# Single substitutions in a minibinder against flagellar FliJ

The surface at issue was a helical face of the bacterial flagellar protein FliJ. It held a strip of aromatic and aliphatic side chains, interspersed with glutamines and a few charged residues.

Target sequence: MNTLELLLRLAKIREDQAMANARRATGQVNQAQGFQRQVLDYAKDYENQIMEGAKTGTSVAFIQDANAFREKLLLSSAEISNQIKGLSVNSEQALKVAMQAKLRSQGLGKLVAKAHLEARKKLARAELAQLEDGYMARFNRNSGTENA

Starting binder, a helical miniprotein of 72 residues: DAETERLIAEARARMGPEARREFDELVRRIRALPPELRFQLPGVAEIAYLEVRGGASDEEIIRTLRRFAPEQ

Computed backbone of the complex, before any changes:
Amino acid sequence: MNTLELLLRLAKIREDQAMANARRATGQVNQAQGFQRQVLDYAKDYENQIMEGAKTGTSVAFIQDANAFREKLLLSSAEISNQIKGLSVNSEQALKVAMQAKLRSQGLGKLVAKAHLEARKKLARAELAQLEDGYMARFNRNSGTENA
Amino acid sequence: DAETERLIAEARARMGPEARREFDELVRRIRALPPELRFQLPGVAEIAYLEVRGGASDEEIIRTLRRFAPEQ
Repeated sequence: MNTLELLLRLAKIREDQAMANARRATGQVNQAQGFQRQVLDYAKDYENQIMEGAKTGTSVAFIQDANAFREKLLLSSAEISNQIKGLSVNSEQALKVAMQAKLRSQGLGKLVAKAHLEARKKLARAELAQLEDGYMARFNRNSGTENA
Repeated sequence: DAETERLIAEARARMGPEARREFDELVRRIRALPPELRFQLPGVAEIAYLEVRGGASDEEIIRTLRRFAPEQ
């Protein structure tokens, strides 16, 4: 295996690794967003319980406790938003690295293909030259020995 | 952290056997996640603690915990 083919194999491995890392990073964003959505949905359910309790004459202590809980859920969602921002930056960077690895692998693939084509051309020219030399040598030998 | 572990212990102590089983499994699954996703543990711990403090039934607690389970 020549040096260029080795570099292509390494580039393919790095491309595969970068693509897997990009999928992992994107999956982490999706999972964090799903968790945040559940926190917000849960806060909304609790808001509805507070409003229903107010209509039916539920104690002030319950309403105050329920609203404090709802507010903590909204604060948690804000913290989750900051973590999603960080995960999104990581996902964007992982995607850029994956694209760069893909472009490098594609570029090396073209160089390997060009090198193979040139090697085949060189071999074909050498074989033709060898056949021509063999023909000329046989022609000269036969001509000389028959006069003898 | 210490606060998250305290909330887990206090919530767990107030659960019936079935809700406790569900809670232990959820905590285990979150702890098995990559570090970047473990921020979910404090949130689940606080939600569980506030549910038990608010007098939620075991059935209500289980329903809530299933909302926050990581996908497989």

All structures and binding effects described here came from computation, and none was measured. Each mutant carried one substitution in the binder and was compared with the parent, meaning the best design up to that point. The first parent was the starting design, which could not be placed reliably on FliJ.

## 1. Leucine 37 to isoleucine

Changing leucine 37 to isoleucine, in helix 3 of the binder, was predicted to destabilize the complex. The substitution kept the size of the side chain and moved its branch closer to the backbone. Neither parent nor mutant had a dependable binding geometry, so no contact could explain the result. Leu37 was retained.

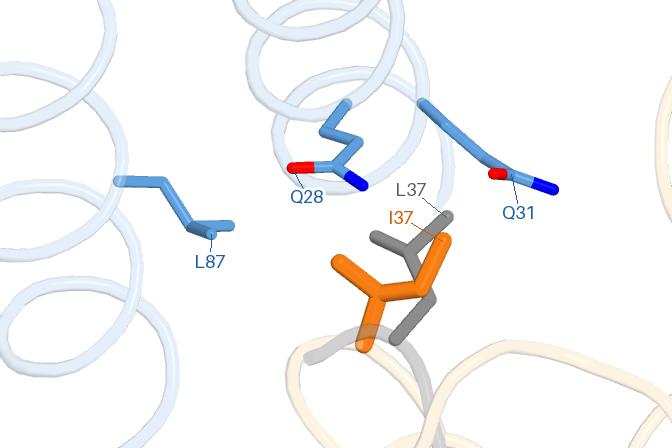
Leucine 37 to isoleucine, with the old side chain in gray, the new one in orange, and target residues Gln28, Gln31 and Leu87 in blue. Each close-up shows one of several predicted models, with close polar atoms joined by dashes; the text follows the consensus of the predictions, so the two can differ.

## 2. Phenylalanine 39 to leucine

A less stable complex was predicted for phenylalanine 39 to leucine, also in helix 3. An aromatic ring gave way to a smaller aliphatic group, but the binder's position was uncertain both before and after, and the loss could not be traced to the interface. The parent stayed as it was.

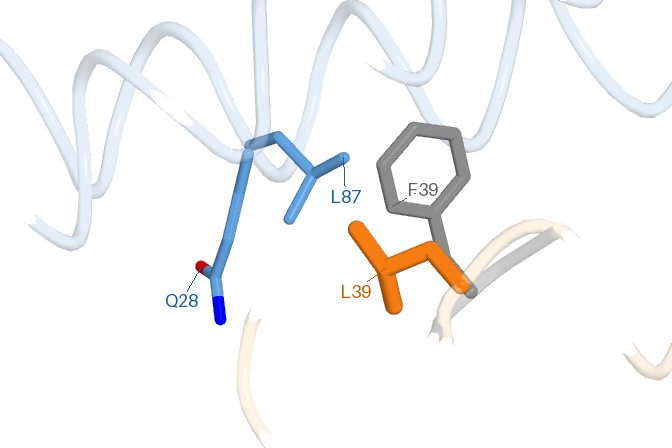
Phenylalanine 39 to leucine near target Gln28 and Leu87, with the parent superimposed on the mutant's pose.

## 3. Phenylalanine 68 to aspartate

In helix 4, phenylalanine 68 to aspartate was predicted to destabilize the complex. This put a short, negatively charged side chain in place of a large hydrophobic one. With neither design docked convincingly, the structural cause remained open. The mutant was set aside.

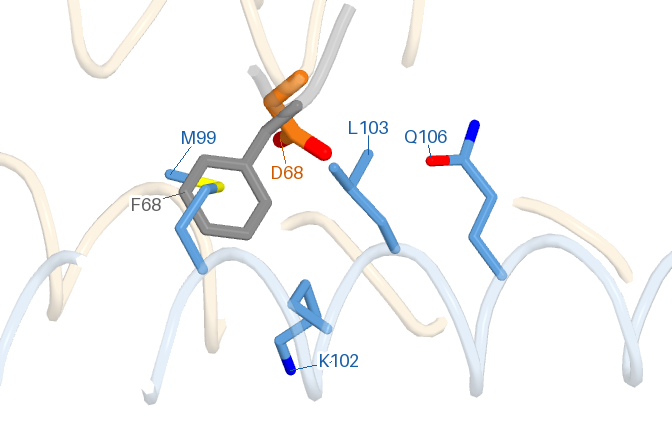
Phenylalanine 68 to aspartate with target Met99, Lys102, Leu103 and Gln106, the parent overlaid on the mutant's pose.

## 4. Glycine 54 to arginine

The substitution of glycine 54 to arginine, in helix 3, was predicted to stabilize the complex greatly. Whereas the parent had no well-defined place on FliJ, the mutant did, and its Arg54 lay against target Gln49.

That contact seemed modest for so large an effect. Arginine also favors helical structure far more than glycine does, so it may have steadied the helix while reaching the target, although the two contributions could not be separated. This mutant became the parent.

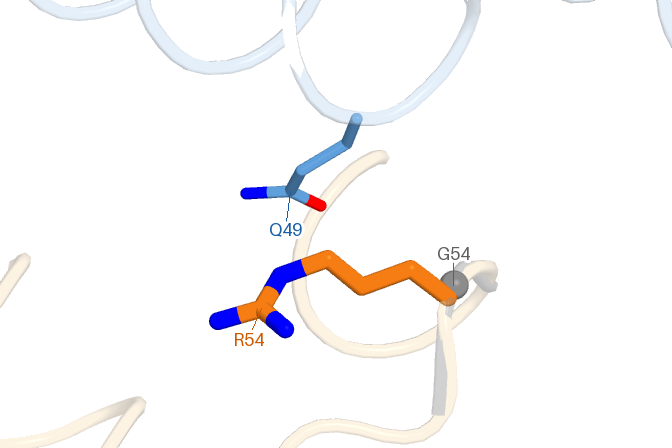
Glycine 54 to arginine beside target Gln49, with the parent superimposed on the mutant's pose.

## 5. Leucine 50 to histidine

Leucine 50 to histidine, one turn earlier in helix 3, stabilized the modelled complex. Leu50 had rested against target Tyr42, Tyr46, Phe69 and Leu73. His50 kept the packing with Tyr46 and Phe69, gave up the rest, and formed a hydrogen bond to Tyr46. A flat ring with polar nitrogens plausibly suited a site that offered both aromatic surface and a tyrosine hydroxyl.

Other contacts shifted as well. Binder Glu46 exchanged simple packing against target Lys72 for a salt bridge with it, and lost its hydrogen bond to target Ser76. Binder Glu36 and Arg67 came into contact with target Leu87 and Tyr42, respectively, while binder Tyr49 left target Phe69. Some of the gain may therefore have come from this wider adjustment. His50 was carried forward with Arg54.

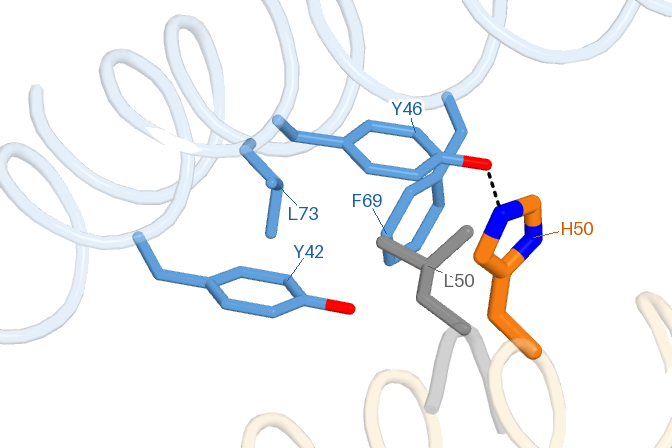
Leucine 50 to histidine among target Tyr42, Tyr46, Phe69 and Leu73.

## 6. Histidine 50 to tryptophan

Predicted stability was essentially unchanged by histidine 50 to tryptophan. Trp50 preserved the hydrogen bond to target Tyr46 and the packing with Tyr46 and Phe69, and its larger ring also reached target Phe62, Asp65 and Ala66. The added surface brought no clear benefit, which suggested that the useful feature was the one both residues shared, a ring able to hydrogen bond. The parent kept His50.

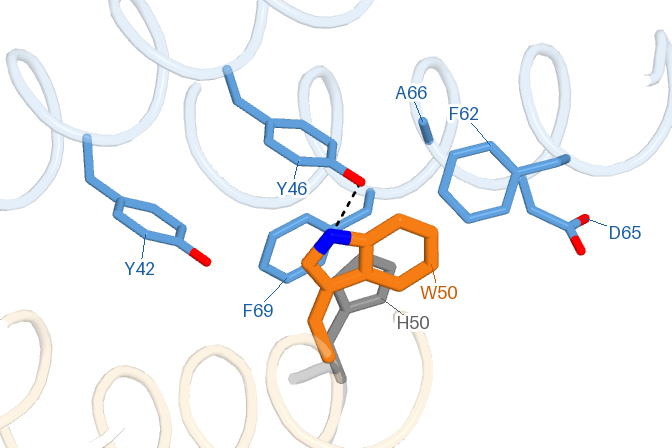
Histidine 50 to tryptophan with target Tyr42, Tyr46, Phe62, Asp65, Ala66 and Phe69.

## 7. Phenylalanine 68 to arginine

Phenylalanine 68 to arginine was predicted to destabilize the complex severely. In the parent, Phe68 extended from helix 4 into a patch formed by target Phe35, Gln38, Val39 and Tyr42. With arginine there, the binder could no longer be positioned with confidence.

This largely nonpolar patch probably needed a hydrophobic partner and offered little compensation for burying a charge. The earlier aspartate mutant was consistent with that reading, though it supplied no reliable structure. Phe68 stayed.

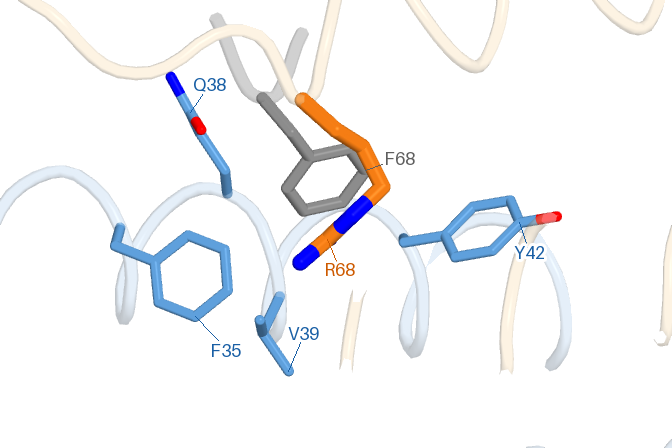
Phenylalanine 68 to arginine with target Phe35, Gln38, Val39 and Tyr42.

## 8. Isoleucine 47 to tryptophan

A large destabilization was computed for isoleucine 47 to tryptophan, in helix 3. Ile47 had fitted against target Tyr42 and Leu73, whereas Trp47 touched Tyr42 and Phe69. Elsewhere, binder Glu51 gained a hydrogen bond to target Tyr46, and binder Arg67 lost its contact with target Tyr42.

The indole was likely too bulky for this central position and disturbed the fit around it, at a cost that the new hydrogen bond did not repay. The substitution was dropped.

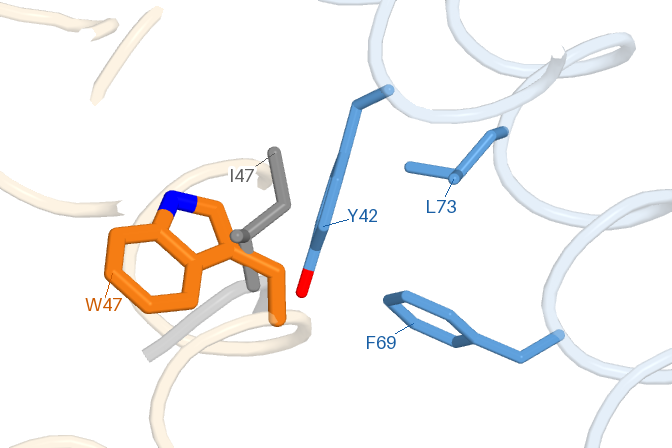
Isoleucine 47 to tryptophan beside target Tyr42, Phe69 and Leu73.

## 9. Phenylalanine 39 to isoleucine

The change of phenylalanine 39 to isoleucine destabilized the predicted complex. The ring had contacted target Ala32, Ile80 and Gln83. Ile39 kept Gln83 but traded the nonpolar partners for target Glu79, and binder Leu37 picked up the contact with Ala32.

Leucine had also fared worse at this position, so hydrophobicity alone appeared insufficient. The reach and flat shape of phenylalanine may have been needed to span Ala32 and Ile80. The parent was unchanged.

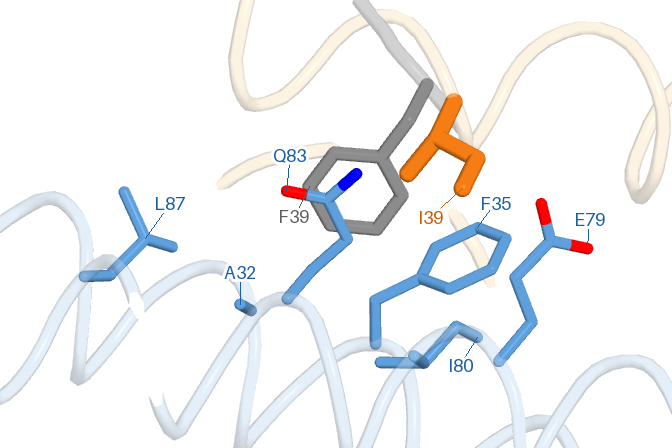
Phenylalanine 39 to isoleucine with target Ala32, Phe35, Glu79, Ile80, Gln83 and Leu87.

## 10. Leucine 37 to glutamine

Leucine 37 to glutamine was predicted to destabilize the complex. Like the leucine, Gln37 lay against target Gln28, and it added a hydrogen bond to that residue's backbone. Farther along the helix, binder Glu51 lost its packing with target Tyr42.

An amide must shed water to make such a bond, so the net return may have been small. Since isoleucine had also been unfavorable, both the shape and the nonpolar character of leucine possibly mattered. Leu37 was kept.

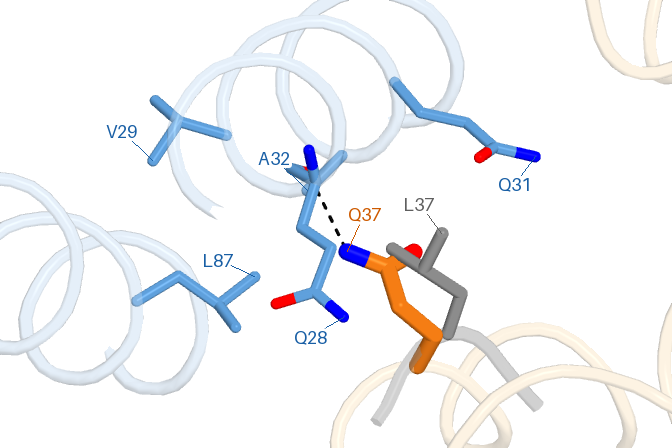
Leucine 37 to glutamine near target Gln28, Val29, Gln31, Ala32 and Leu87.

## 11. Arginine 53 to lysine

Arginine 53 to lysine, in helix 3, made no appreciable difference to computed stability. Arg53 had formed a salt bridge with target Asp65, while the shorter lysine kept the charge but found no lasting partner on the target. The bridge apparently contributed little, as is common for ion pairs that compete with water. The lysine was not carried forward.

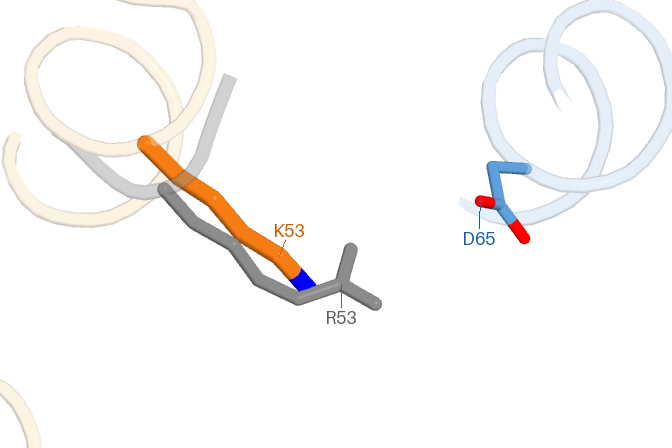
Arginine 53 to lysine beside target Asp65.

## 12. Glutamate 71 to serine

The substitution of glutamate 71 to serine was predicted to be neutral. This position lay in the loop at the binder's C-terminal end, and either side chain only grazed target Gln31. There seemed to be little interaction to lose by shortening the residue and removing its charge. Glu71 remained.

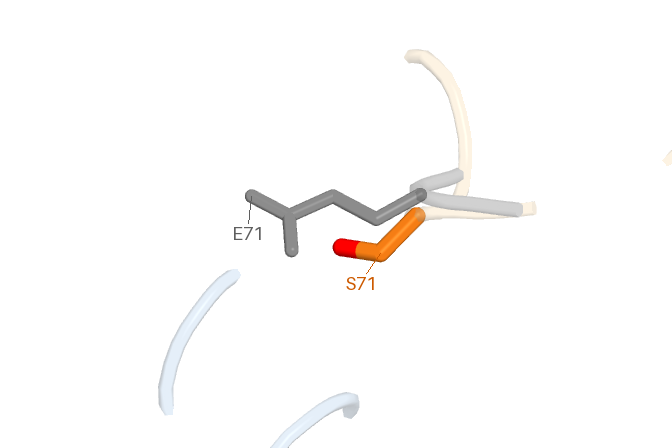
Glutamate 71 to serine, with no target residue near enough to be drawn.

## 13. Glycine 43 to isoleucine

Changing glycine 43 to isoleucine, in helix 3, was predicted to stabilize the complex. The glycine had made no persistent contact with FliJ. Ile43 nestled against target Phe35, Ser76 and Ile80, and binder Phe39 also gained a contact with Phe35.

The new side chain appeared to fill a vacancy between binder Phe39 and Ile47, joining them into a continuous hydrophobic ridge along one face of the helix. Replacing a flexible glycine may have helped too. This mutant, carrying Ile43, His50 and Arg54, became the parent.

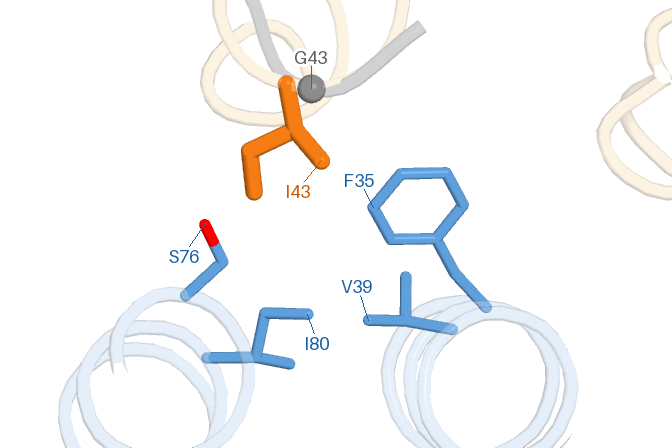
Glycine 43 to isoleucine among target Phe35, Val39, Ser76 and Ile80.

## 14. Glutamate 36 to asparagine

With glutamate 36 to asparagine, the modelled complex was about as stable as the parent's. Both residues, early in helix 3, leaned on target Leu87. That contact evidently required neither the negative charge nor the extra length of glutamate. The parent kept Glu36.

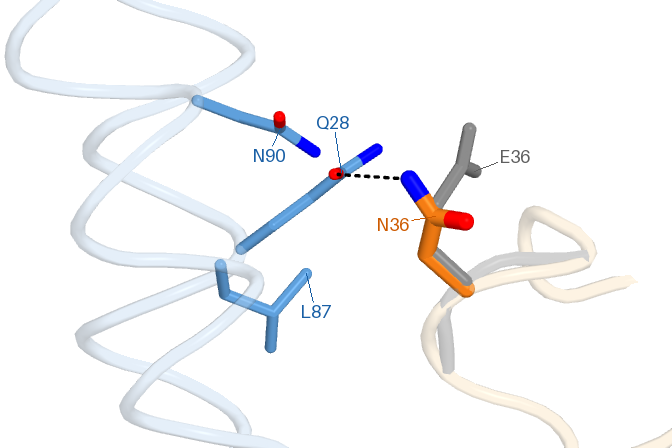
Glutamate 36 to asparagine near target Gln28, Leu87 and Asn90.

## 15. Glutamine 40 to tyrosine

Glutamine 40 to tyrosine, in helix 3, was predicted neither to stabilize nor to destabilize the complex noticeably. Tyr40 maintained the packing with target Phe35 and added a hydrogen bond to the backbone of target Gln31, but binder Phe39 lost touch with target Ala32. The gain and the loss may have cancelled. Gln40 was retained.

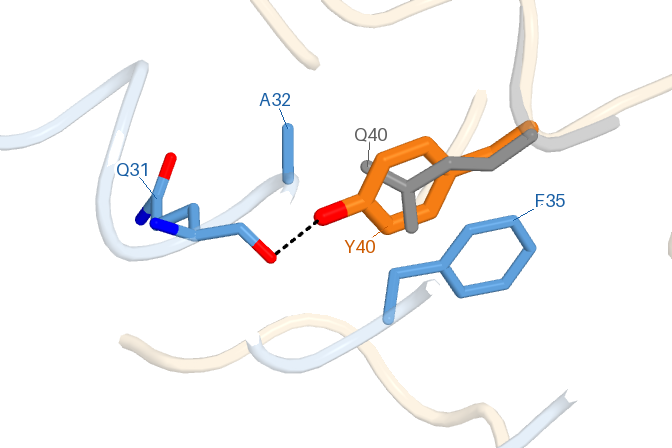
Glutamine 40 to tyrosine with target Gln31, Ala32 and Phe35.

## 16. Glutamate 71 to glutamine

No real change in stability was predicted for glutamate 71 to glutamine. The amide removed the charge while preserving the length, and it brushed target Gln31 as lightly as the glutamate had. This agreed with the serine result, and the parent stood.

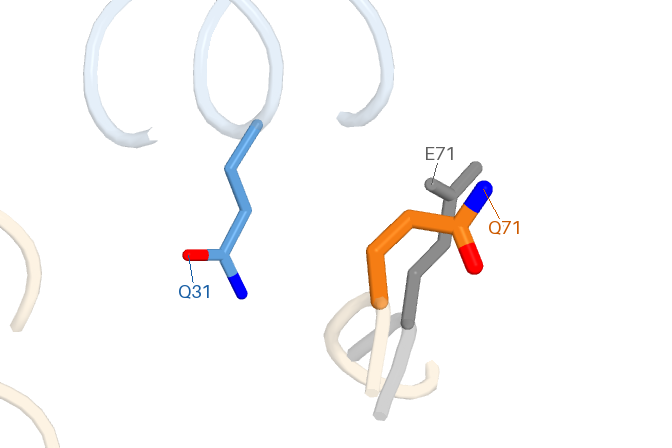
Glutamate 71 to glutamine near target Gln31.

## 17. Glutamate 71 to lysine

Reversing the charge, by changing glutamate 71 to lysine, left computed stability about the same. Contact with target Gln31 remained marginal. Acidic, neutral and basic residues had all behaved alike here, presumably because the position lay at the fringe of the interface. The substitution was not adopted.

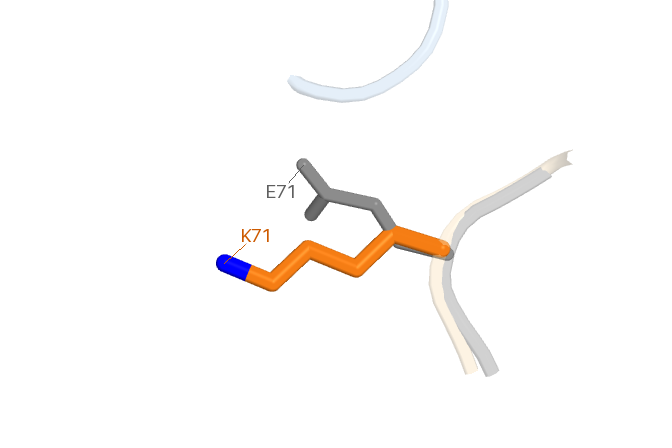
Glutamate 71 to lysine, with no target residue within drawing range.

## The resulting design

The best design overall was mutant 13, which combined glycine 43 to isoleucine, leucine 50 to histidine and glycine 54 to arginine. It was predicted to form a far more stable complex than the starting design, and its interface was modelled with confidence.

Final binder sequence: DAETERLIAEARARMGPEARREFDELVRRIRALPPELRFQLPIVAEIAYHEVRRGASDEEIIRTLRRFAPEQ

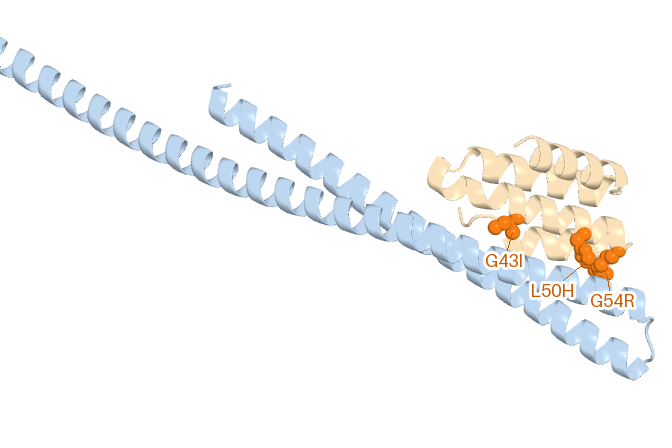
The whole final complex, with FliJ in pale blue, the binder in pale orange, and the side chains that differ from the start as orange spheres.

## What FliJ wanted from a binder

The predictions favored a hydrophobic core of well-matched side chains. On binder helix 3, this meant an aromatic Phe39 spanning target Ala32, Phe35 and Ile80, an aliphatic Ile43 against target Phe35 and Ile80, and a medium-sized Ile47 against target Tyr42, Phe69 and Leu73. From helix 4, Phe68 covered target Phe35, Val39 and Tyr42. Leucine was the preferred residue of those tried at binder position 37, beside target Gln28 and Gln31.

Next to this core, the predictions favored polar partners for the target's tyrosines, including a hydrogen-bonding ring at binder position 50 and arginine rather than glycine at 54. In the final model, binder His50, Glu51 and Arg54 all hydrogen bonded to target Tyr46, and Glu51 also bonded to target Tyr42. Salt bridges joined binder Glu46 to target Lys72 and binder Arg67 to target Asp45, though neither was tested on its own.

Binder positions 36, 40, 53 and 71 tolerated the substitutions tried without improving. The changes to avoid, according to the predictions, were a charge at position 68, a bulky ring at 47, a smaller aliphatic residue at 39, and isoleucine or glutamine at 37.